A helical minibinder against a Bacteroidota DUF177 protein

The site on this DUF177 domain-containing protein from Bacteroidota mixes acidic loops with exposed aromatic and aliphatic side chains. A binder has to cover the greasy surface while finding partners for the charges and backbone groups around it. The structures and outcomes described here were all computed, and none was tested experimentally.

The target sequence was: MTHRREFEIAFVGLKPGVHEYLYEVNDSFFEEFGEQDFRKTGATVRLFLEKNTGFMRLRFEVGGKTEVTCDRCASELPLQLFDEFNLTVKMVEDPETMNDQEEDPDVYYIGRGESHLDVKNWIYEFVSLSIPMQKTCEFENMDGPHCSPDARRLLNDMRPVEGPKENPLWKGLEKFRDLEGEENN

The starting binder, two helices joined by a short loop, was: SEEIREMIESFEKLMRYYLRKAFLIARQKGNKELIEEYLKKAEELKKIIEELAEEIIEEIEEEERRRQ

Co-folded model of the target and the binder:
């Protein structure tokens, strides 16, 4: 019961202005979203909630570390996370209809009678999106081991057989879709 | 080169937009086919970014050889 509220913000009692929340997530956080193509995650998400009349502005700052598999040499590649995402949450009479029509991913609607805001699925989304899609040693500006020139030459000579690449976000998005609907009911 | 880096940055922003749209449609319990369309668009951009990144890597390796 109390663990279900870890990612809920009781915003009704907040005074106007900016309020800060800190979330630390690791590999166990991602278990309910399915298998990920990253591991050893220690992410810090700092949320700045600006309380206004009739709307809130949310800024998520993502930092921390994770580990991925290098796309070129298959070595373990440590990555540092550094990213920012912004949302506007608007309080309206018919949030379901407004959300169904909204095309801007940075806008979300809640009912005027709501007292809590659940940010868990946004944290999942934003930590996932802060991981660079290009996962090679030479292109990353991260501390840690890099591909050796010899490994890169060997991989280029072997030329992998072309085949379907599974998009790791698709599995998480399927689970995300199911969880989002259930949580809002 | 600086131009290639700017192209990568622009494509990364567009790729992020497509992924953000996929998450939005998933949150709305929308059509799985539309989610897949946005994921395909992001994957296409990822391939373009990978090709551009390889050009930067080749430039760095050529520069290192010239310094030796």
């Amino acid at each position: 019961m109390t663990h279900r509220r870890e990612f809920e913000i009781a915003f009704v009692g907040l005074k106007p202005g900016v309020h800060e929340y800190l979330y630390e997530v690791n590999d166990s956080f991602f278990e309910e979203f399915g298998e990920q193509d990253f591991r050893k995650t220690g992410a810090t998400v700092r949320l700045f909630l600006e309380k206004n009349t009739g709307f809130m502005r949310l800024r998520f700052e993502v930092g921390g570390k994770t580990e991925v598999t290098c796309d070129r040499c298959a070595s373990e590649l440590p990555l540092q996370l550094f990213d920012e995402f912004n949302l506007t949450v608007k309080m309206v009479e018919d949030p379901e209809t407004m959300n169904d029509q909204e095309e801007d991913p940075d806008v979300y609607y809640i009912g005027r009678g709501e007292s809590h805001l659940d940010v868990k699925n946004w944290i999942y989304e934003f930590v996932s999106l802060s991981i660079p899609m290009q996962k090679t040693c030479e292109f990353e500006n991260m501390d840690g081991p890099h591909c050796s020139p010899d490994a890169r030459r060997l991989l280029n000579d072997m030329r992998p057989v072309e085949g379907p690449k599974e998009n790791p976000l698709w599995k998480g998005l399927e689970k995300f879709r199911d969880l989002e609907g259930e949580e809002n009911n | 080169s600086e131009e290639i880096r700017e192209m990568i940055e622009s494509f990364e922003k567009l790729m992020r937009y497509y992924l953000r749209k996929a998450f939005l449609i998933a949150r709305q319990k929308g059509n799985k086919e539309l989610i897949e369309e946005y994921l395909k668009k992001a994957e296409e951009l990822k391939k373009i970014i990978e090709e551009l990144a390889e050009e930067i890597i080749e430039e760095i390796e050529e520069e290192e050889r010239r310094r030796q």

Replacements were always made in the 68-residue binder, and residues numbered above 68 belong to the target. Each trial was built on, and compared with, the best design up to that point, called the working design.

With Leu19Phe, Gln28Arg and Lys29Tyr in trial 1, predicted affinity fell sharply. Leu19 had rested against the target's Leu129, Met133 and Leu169, Gln28 had hydrogen-bonded to the backbone of Asn99 and Glu102, and Lys29 had bonded through its own backbone to Arg177. The variant could not be placed reliably, so crowding by the larger side chains was only a possibility.

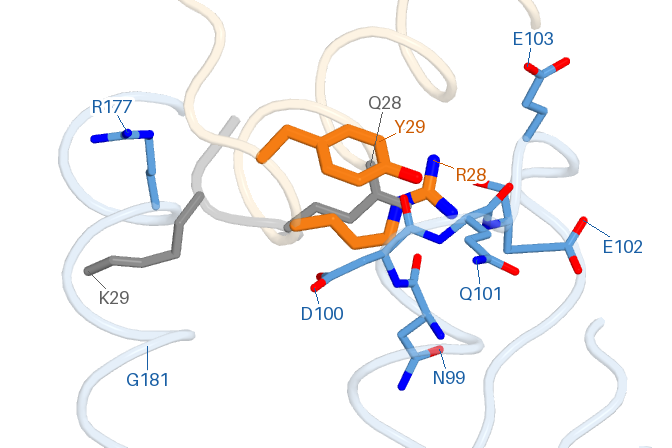
Gln28Arg and Lys29Tyr, laid onto the earlier pose near Asn99, Glu102 and Arg177, with old side chains gray, new ones orange and target residues blue. These views use one predicted model apiece and draw its polar contacts as dashes; the text counts only contacts that most of the models share.

The computed verdict on trial 2, Arg27Leu, Glu36Leu and Ile57Val, was greatly reduced binding. Arg27 had formed a salt bridge with the target's Glu125 and lain against Tyr108, Phe176 and Glu180. Leucine, shorter and uncharged, kept only Phe176. Leu36 lost the glutamate's contact with Trp170, while Val57 still reached Glu138 and added Arg152. The missing salt bridge was a plausible cause, though not an isolated one.

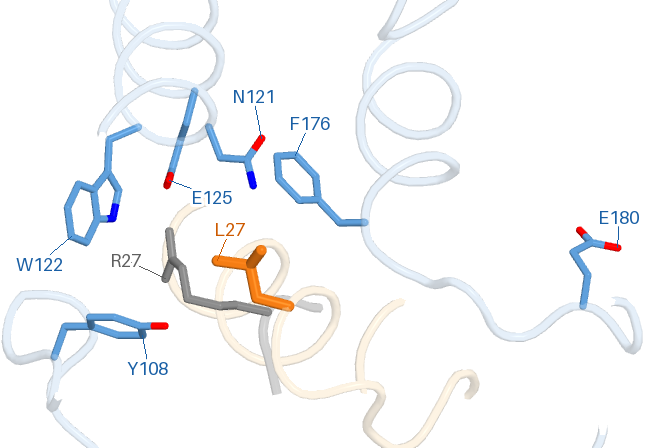
Arg27Leu among the target's Tyr108, Glu125, Phe176 and Glu180.

In silico, Gln28Leu, Lys29Arg and Lys32Glu in trial 3 lowered affinity substantially. Lys32 had touched the target's Trp170 and sat near the like-charged Arg177, so glutamate might have seemed a good match. Leucine at 28, however, could not make the glutamine's hydrogen bonds. No dependable pose emerged to separate these effects.

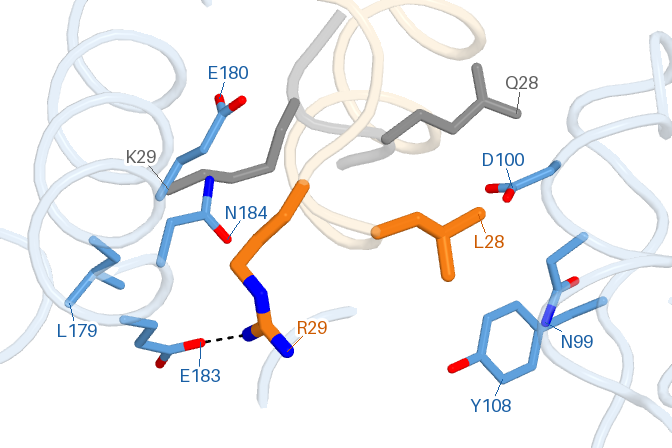
Gln28Leu and Lys29Arg with the target's Asn99, Asp100 and Glu180.

The prediction for trial 4 was that Arg27Glu, Gly30Ser and Ile57Glu weakened binding severely. Glutamate at 27 would face the target's Glu125, turning attraction into repulsion, and glutamate at 57 would bring another acid to Glu138. Gly30 had bonded through its backbone to Arg177, in a loop that may need glycine's flexibility. These remained inferences, since the binding mode was uncertain.

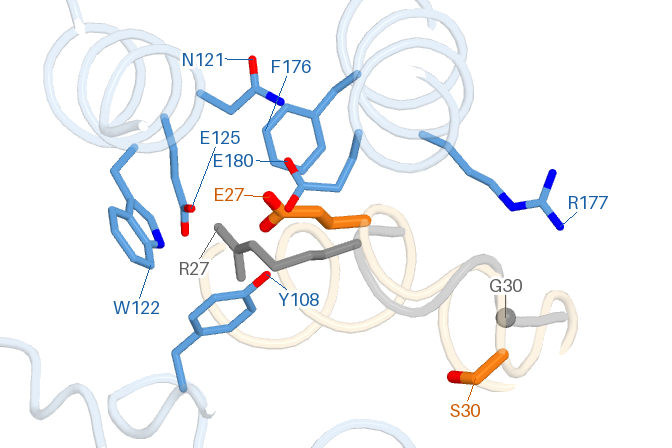
Arg27Glu and Gly30Ser, laid onto the earlier pose near Glu125 and Arg177.

Modelled affinity following Tyr17Leu, Phe23Tyr and Glu36Gln in trial 5 dropped far below that of the working design. Tyr17 had only grazed the target's Pro105, and Glu36 had leaned on Trp170. Phe23 had been surrounded by Tyr124, Glu125, Leu129, Leu173 and Phe176, where an added hydroxyl might lack room or a partner. No trustworthy complex was available to check this.

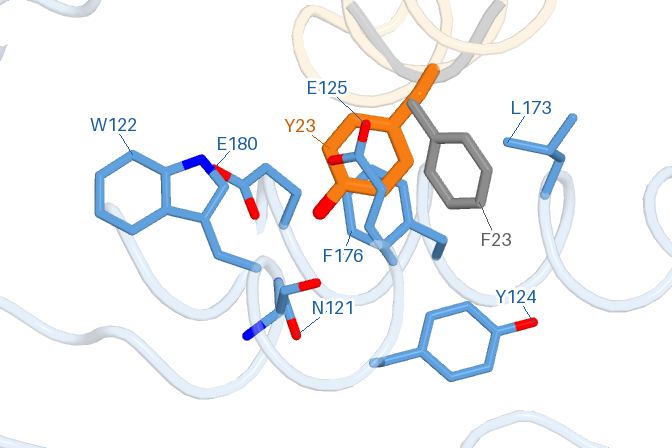
Phe23Tyr, laid onto the earlier pose among Tyr124, Glu125, Leu173 and Phe176.

For Ala22Phe, Gln28His and Lys46Ile in trial 6, the predicted verdict was much poorer binding. Ala22 had just brushed the target's Leu173, and Lys46 had lain along Met133. A ring at 22 may have been too bulky, and histidine may not have reproduced the backbone bonds of Gln28, but the variant found no convincing placement. The starting binder remained the working design.

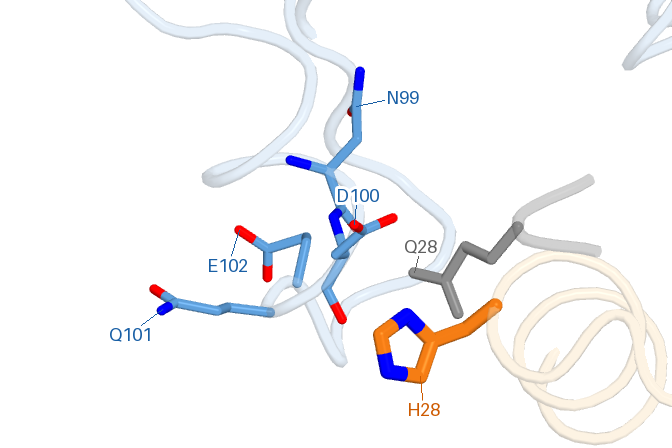
Gln28His, laid onto the earlier pose beside Asn99 and Glu102.

By calculation, Leu24Gln, Glu43Leu and Ala53Tyr in trial 7 raised affinity for the target. Leu24 had simply rested on the target's Glu103 and Pro105. Glutamine kept Pro105 and hydrogen-bonded to the backbone of Glu102 and Asp104, suggesting that an amide suited this polar loop. Leu43 settled against Pro164 and Asn167, where glutamate had made little contact, and Tyr53 added Gln134 to the alanine's contact with Phe139. Elsewhere, Gln28 gave up its bond to Glu102. No single replacement could be credited, and all three entered the working design.

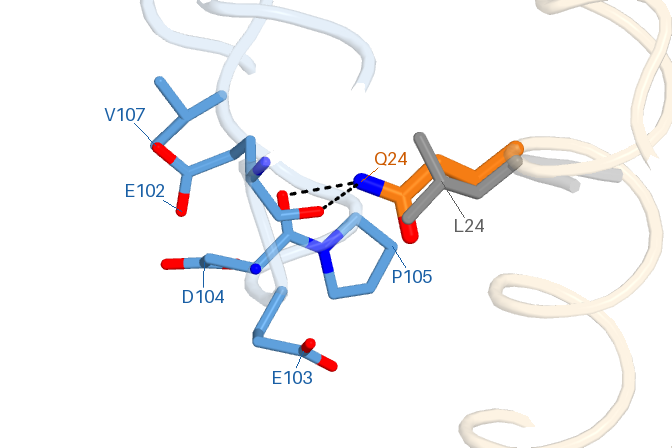
Leu24Gln beside the target's Glu102, Asp104 and Pro105.

Ala22Met, Lys46Glu and Glu50Lys in trial 8 were expected to weaken binding. In the new working design, Lys46 had a salt bridge with the target's Glu162, and Glu50 had one with Arg159. Reversing the charges removed both and left Glu46 near the like-charged Glu162, which probably outweighed any relief of repulsion between position 50 and Asp71. Met22 touched Leu173 as alanine had, while the binder's Lys29 lost bonds to the target backbone.

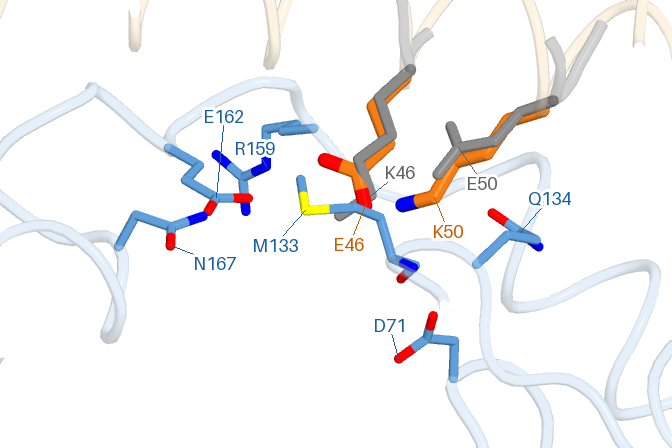
Lys46Glu and Glu50Lys with the target's Asp71, Arg159 and Glu162.

Predicted affinity decreased steeply with Arg16Asn, Arg27Leu and Lys46Ala in trial 9. Each replacement removed a positive charge that had been paired on the target: Arg16 with Asp83, Arg27 with Glu125 and Glu180, and Lys46 with Glu162. Losing them together offered a likely explanation, although the variant's position could not be established.

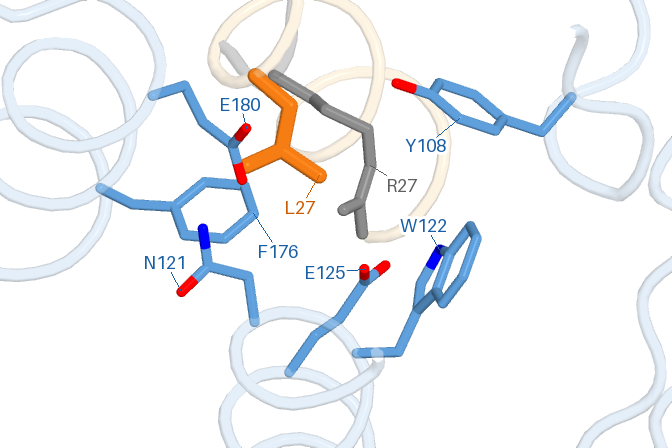
Arg27Leu, laid onto the earlier pose near Trp122, Glu125 and Glu180.

The modelled verdict on Arg27Tyr, Gly30Glu and Glu50Ala in trial 10 was far weaker binding. The binder shifted, and Tyr27 bonded to the backbone of the target's Asn121 in place of the arginine's salt bridges and aromatic contacts. Glu30 ended up near the acidic Glu96 and Asp100, the binder loop lost its backbone bonds to Arg177, and Ala50 scarcely reached Gln134. A new hydrogen bond apparently could not make up for these losses.

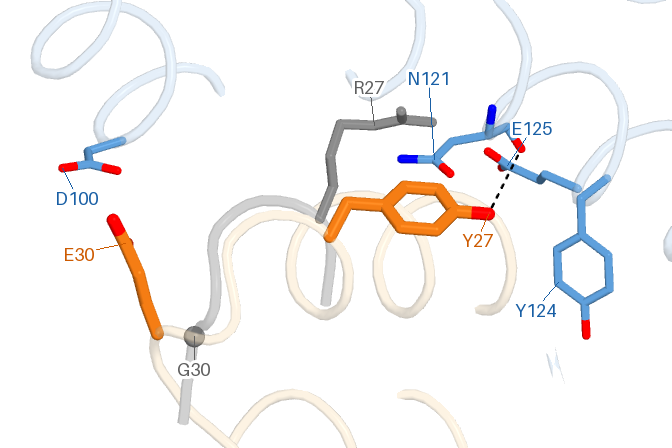
Arg27Tyr and Gly30Glu near Asp100, Asn121 and Glu125, with the old binder laid onto the new pose.

In silico, trial 11, with Arg27Gln, Lys29Ile and Lys32Arg, cut affinity heavily. Glutamine at 27 was polar but could form no salt bridge. Isoleucine could not reproduce the side-chain bonds from Lys29 to the backbone of the target's Arg177 and Asp178, whereas arginine at 32 preserved the charge that had paired with Glu174. The pose was too uncertain to apportion the loss.

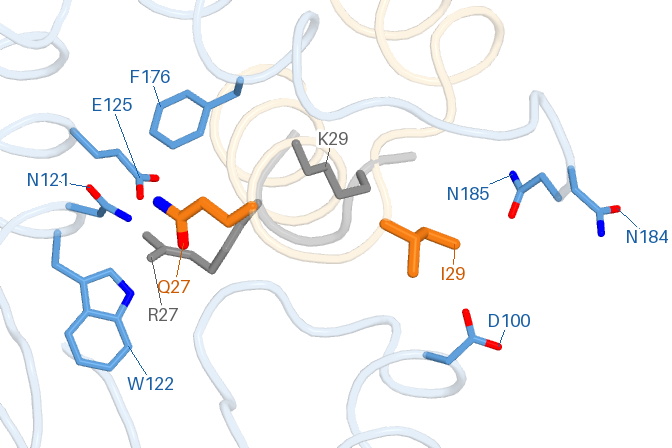
Arg27Gln and Lys29Ile with the target's Asp100, Glu125 and Phe176.

The expectation for Lys21Tyr, Leu43Asp and Glu54Trp in trial 12 was weaker binding. Tyr21 stayed on the target's Pro105 but lost the lysine's salt bridge and backbone bond to Glu103. Asp43 hydrogen-bonded to Asn167 but left Pro164, and Trp54 lay against Arg72, which glutamate had hardly reached. The binder's Phe23 also parted from Phe176. The new contacts seemed to be worth less than the old.

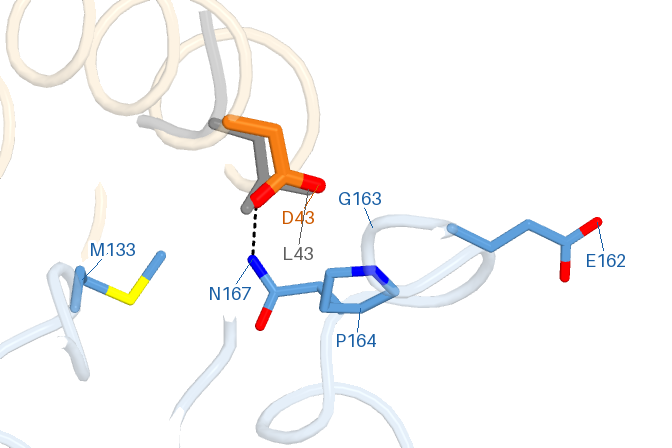
Leu43Asp near the target's Glu162, Pro164 and Asn167.

Computed affinity following Met15Gln, Leu39Phe and Glu50Leu in trial 13 increased over that of the working design. Phe39 retained the leucine's contacts with the target's Pro164, Leu169 and Trp170 and extended to Met133 and Asn167, so the ring appeared to fill this largely nonpolar patch more completely. Gln15 stayed on Met133 and added a hydrogen bond to Gln134. Leu50 remained against Gln134, shedding both the salt bridge to Arg159 and the repulsion from Asp71. The binder's Ala42 and Leu43 also came against Met133. The gain belonged to the set as a whole, and all three replacements were carried forward.

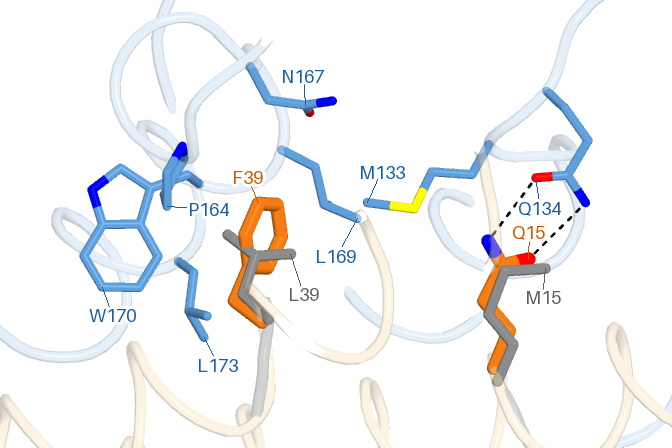
Leu39Phe and Met15Gln with the target's Met133, Gln134, Pro164 and Trp170.

Trial 14 made Arg16Phe, Phe39Tyr and Ala42Leu, and the predicted verdict was greatly reduced binding. The binder moved, and Tyr39 held no lasting contact with the target, perhaps because the patch could not accommodate a hydroxyl. Phe16 touched Phe85 and Leu129 but lacked the arginine's salt bridge to Asp83 and bond to the Leu129 backbone. Leu42 met Met133 as alanine had, and its bulk may have contributed to the shift.

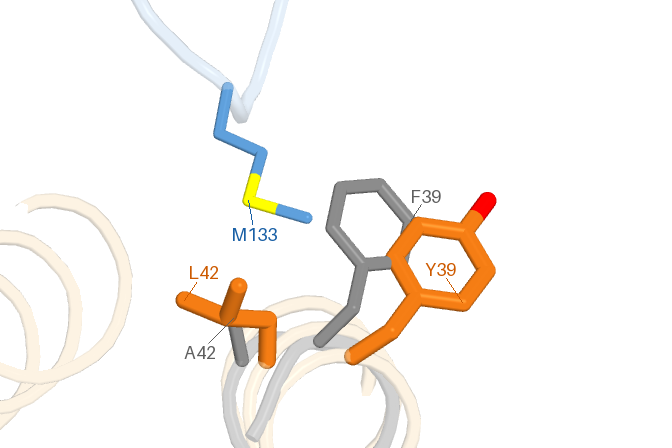
Phe39Tyr and Ala42Leu near Met133, with the old binder laid onto the new pose.

As modelled, Ala26Lys, Phe39Met and Ile49Leu in trial 15 lowered affinity by a wide margin. Ala26 had fitted against the target's Phe176 and Arg177, whereas lysine paired with Asp178 in a displaced pose. Met39 lay on Leu173 and Phe176, away from the phenylalanine's patch, and the binder's Leu19 lost Met133 and Leu169. Leu49 kept its contact with Gln134. A long side chain at 26 or the loss of the ring at 39 could have unseated the binder.

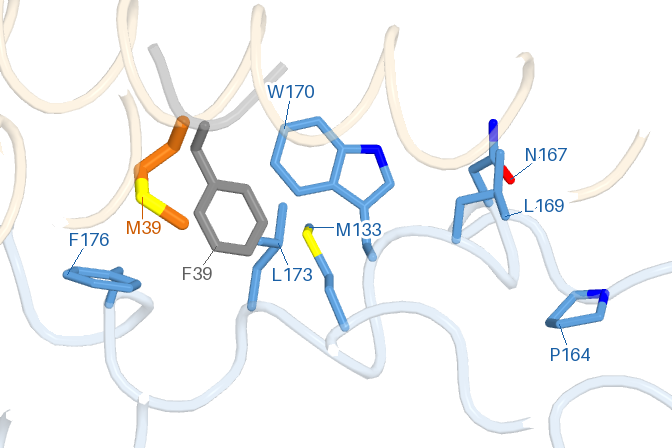
Phe39Met with the target's Met133, Trp170, Leu173 and Phe176.

The best design overall came from trial 13 and carried Met15Gln, Leu24Gln, Leu39Phe, Glu43Leu, Glu50Leu and Ala53Tyr. It was predicted to bind far better than the start, with a confidently modelled interface. Its sequence was: SEEIREMIESFEKLQRYYLRKAFQIARQKGNKELIEEYFKKALELKKIILELYEEIIEEIEEEERRRQ

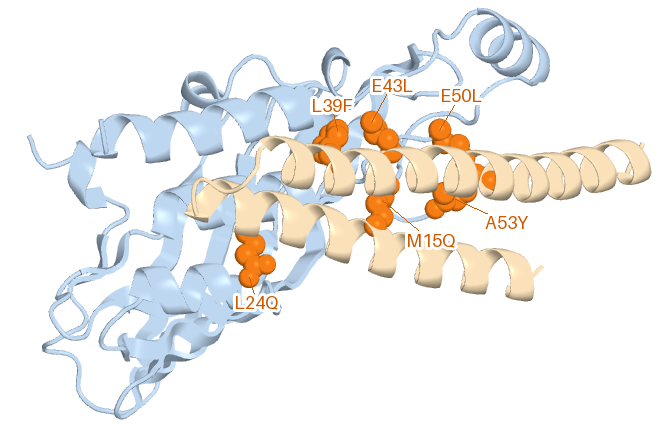
The final complex, with the target pale blue, the binder pale orange and side chains that differ from the start as orange spheres.

The predictions favored a nonpolar center, with the binder's Leu19, Phe23, Phe39 and Leu43 covering the target's Leu129, Met133, Pro164, Leu169, Trp170, Leu173 and Phe176. Around it they favored positive side chains facing acids: Arg16 at Asp83, Arg20 at Asp106 and Glu125, Arg27 at Glu125, and Lys46 at Asp71 and Glu162. Lys21 and Gln24 supplied hydrogen bonds to the backbone of the target's acidic loop, and Gln15 supplied one to Gln134. Small residues at 26 and 30 sat close to Arg177.

Because replacements always came in groups, the cautions are inferences. The predictions disfavored every variant that replaced Arg27, Gln28, Lys29, Gly30 or Lys46, as well as those with tyrosine at 23 or 39, a larger residue at 22 or 26, or an acid facing the target's own acids.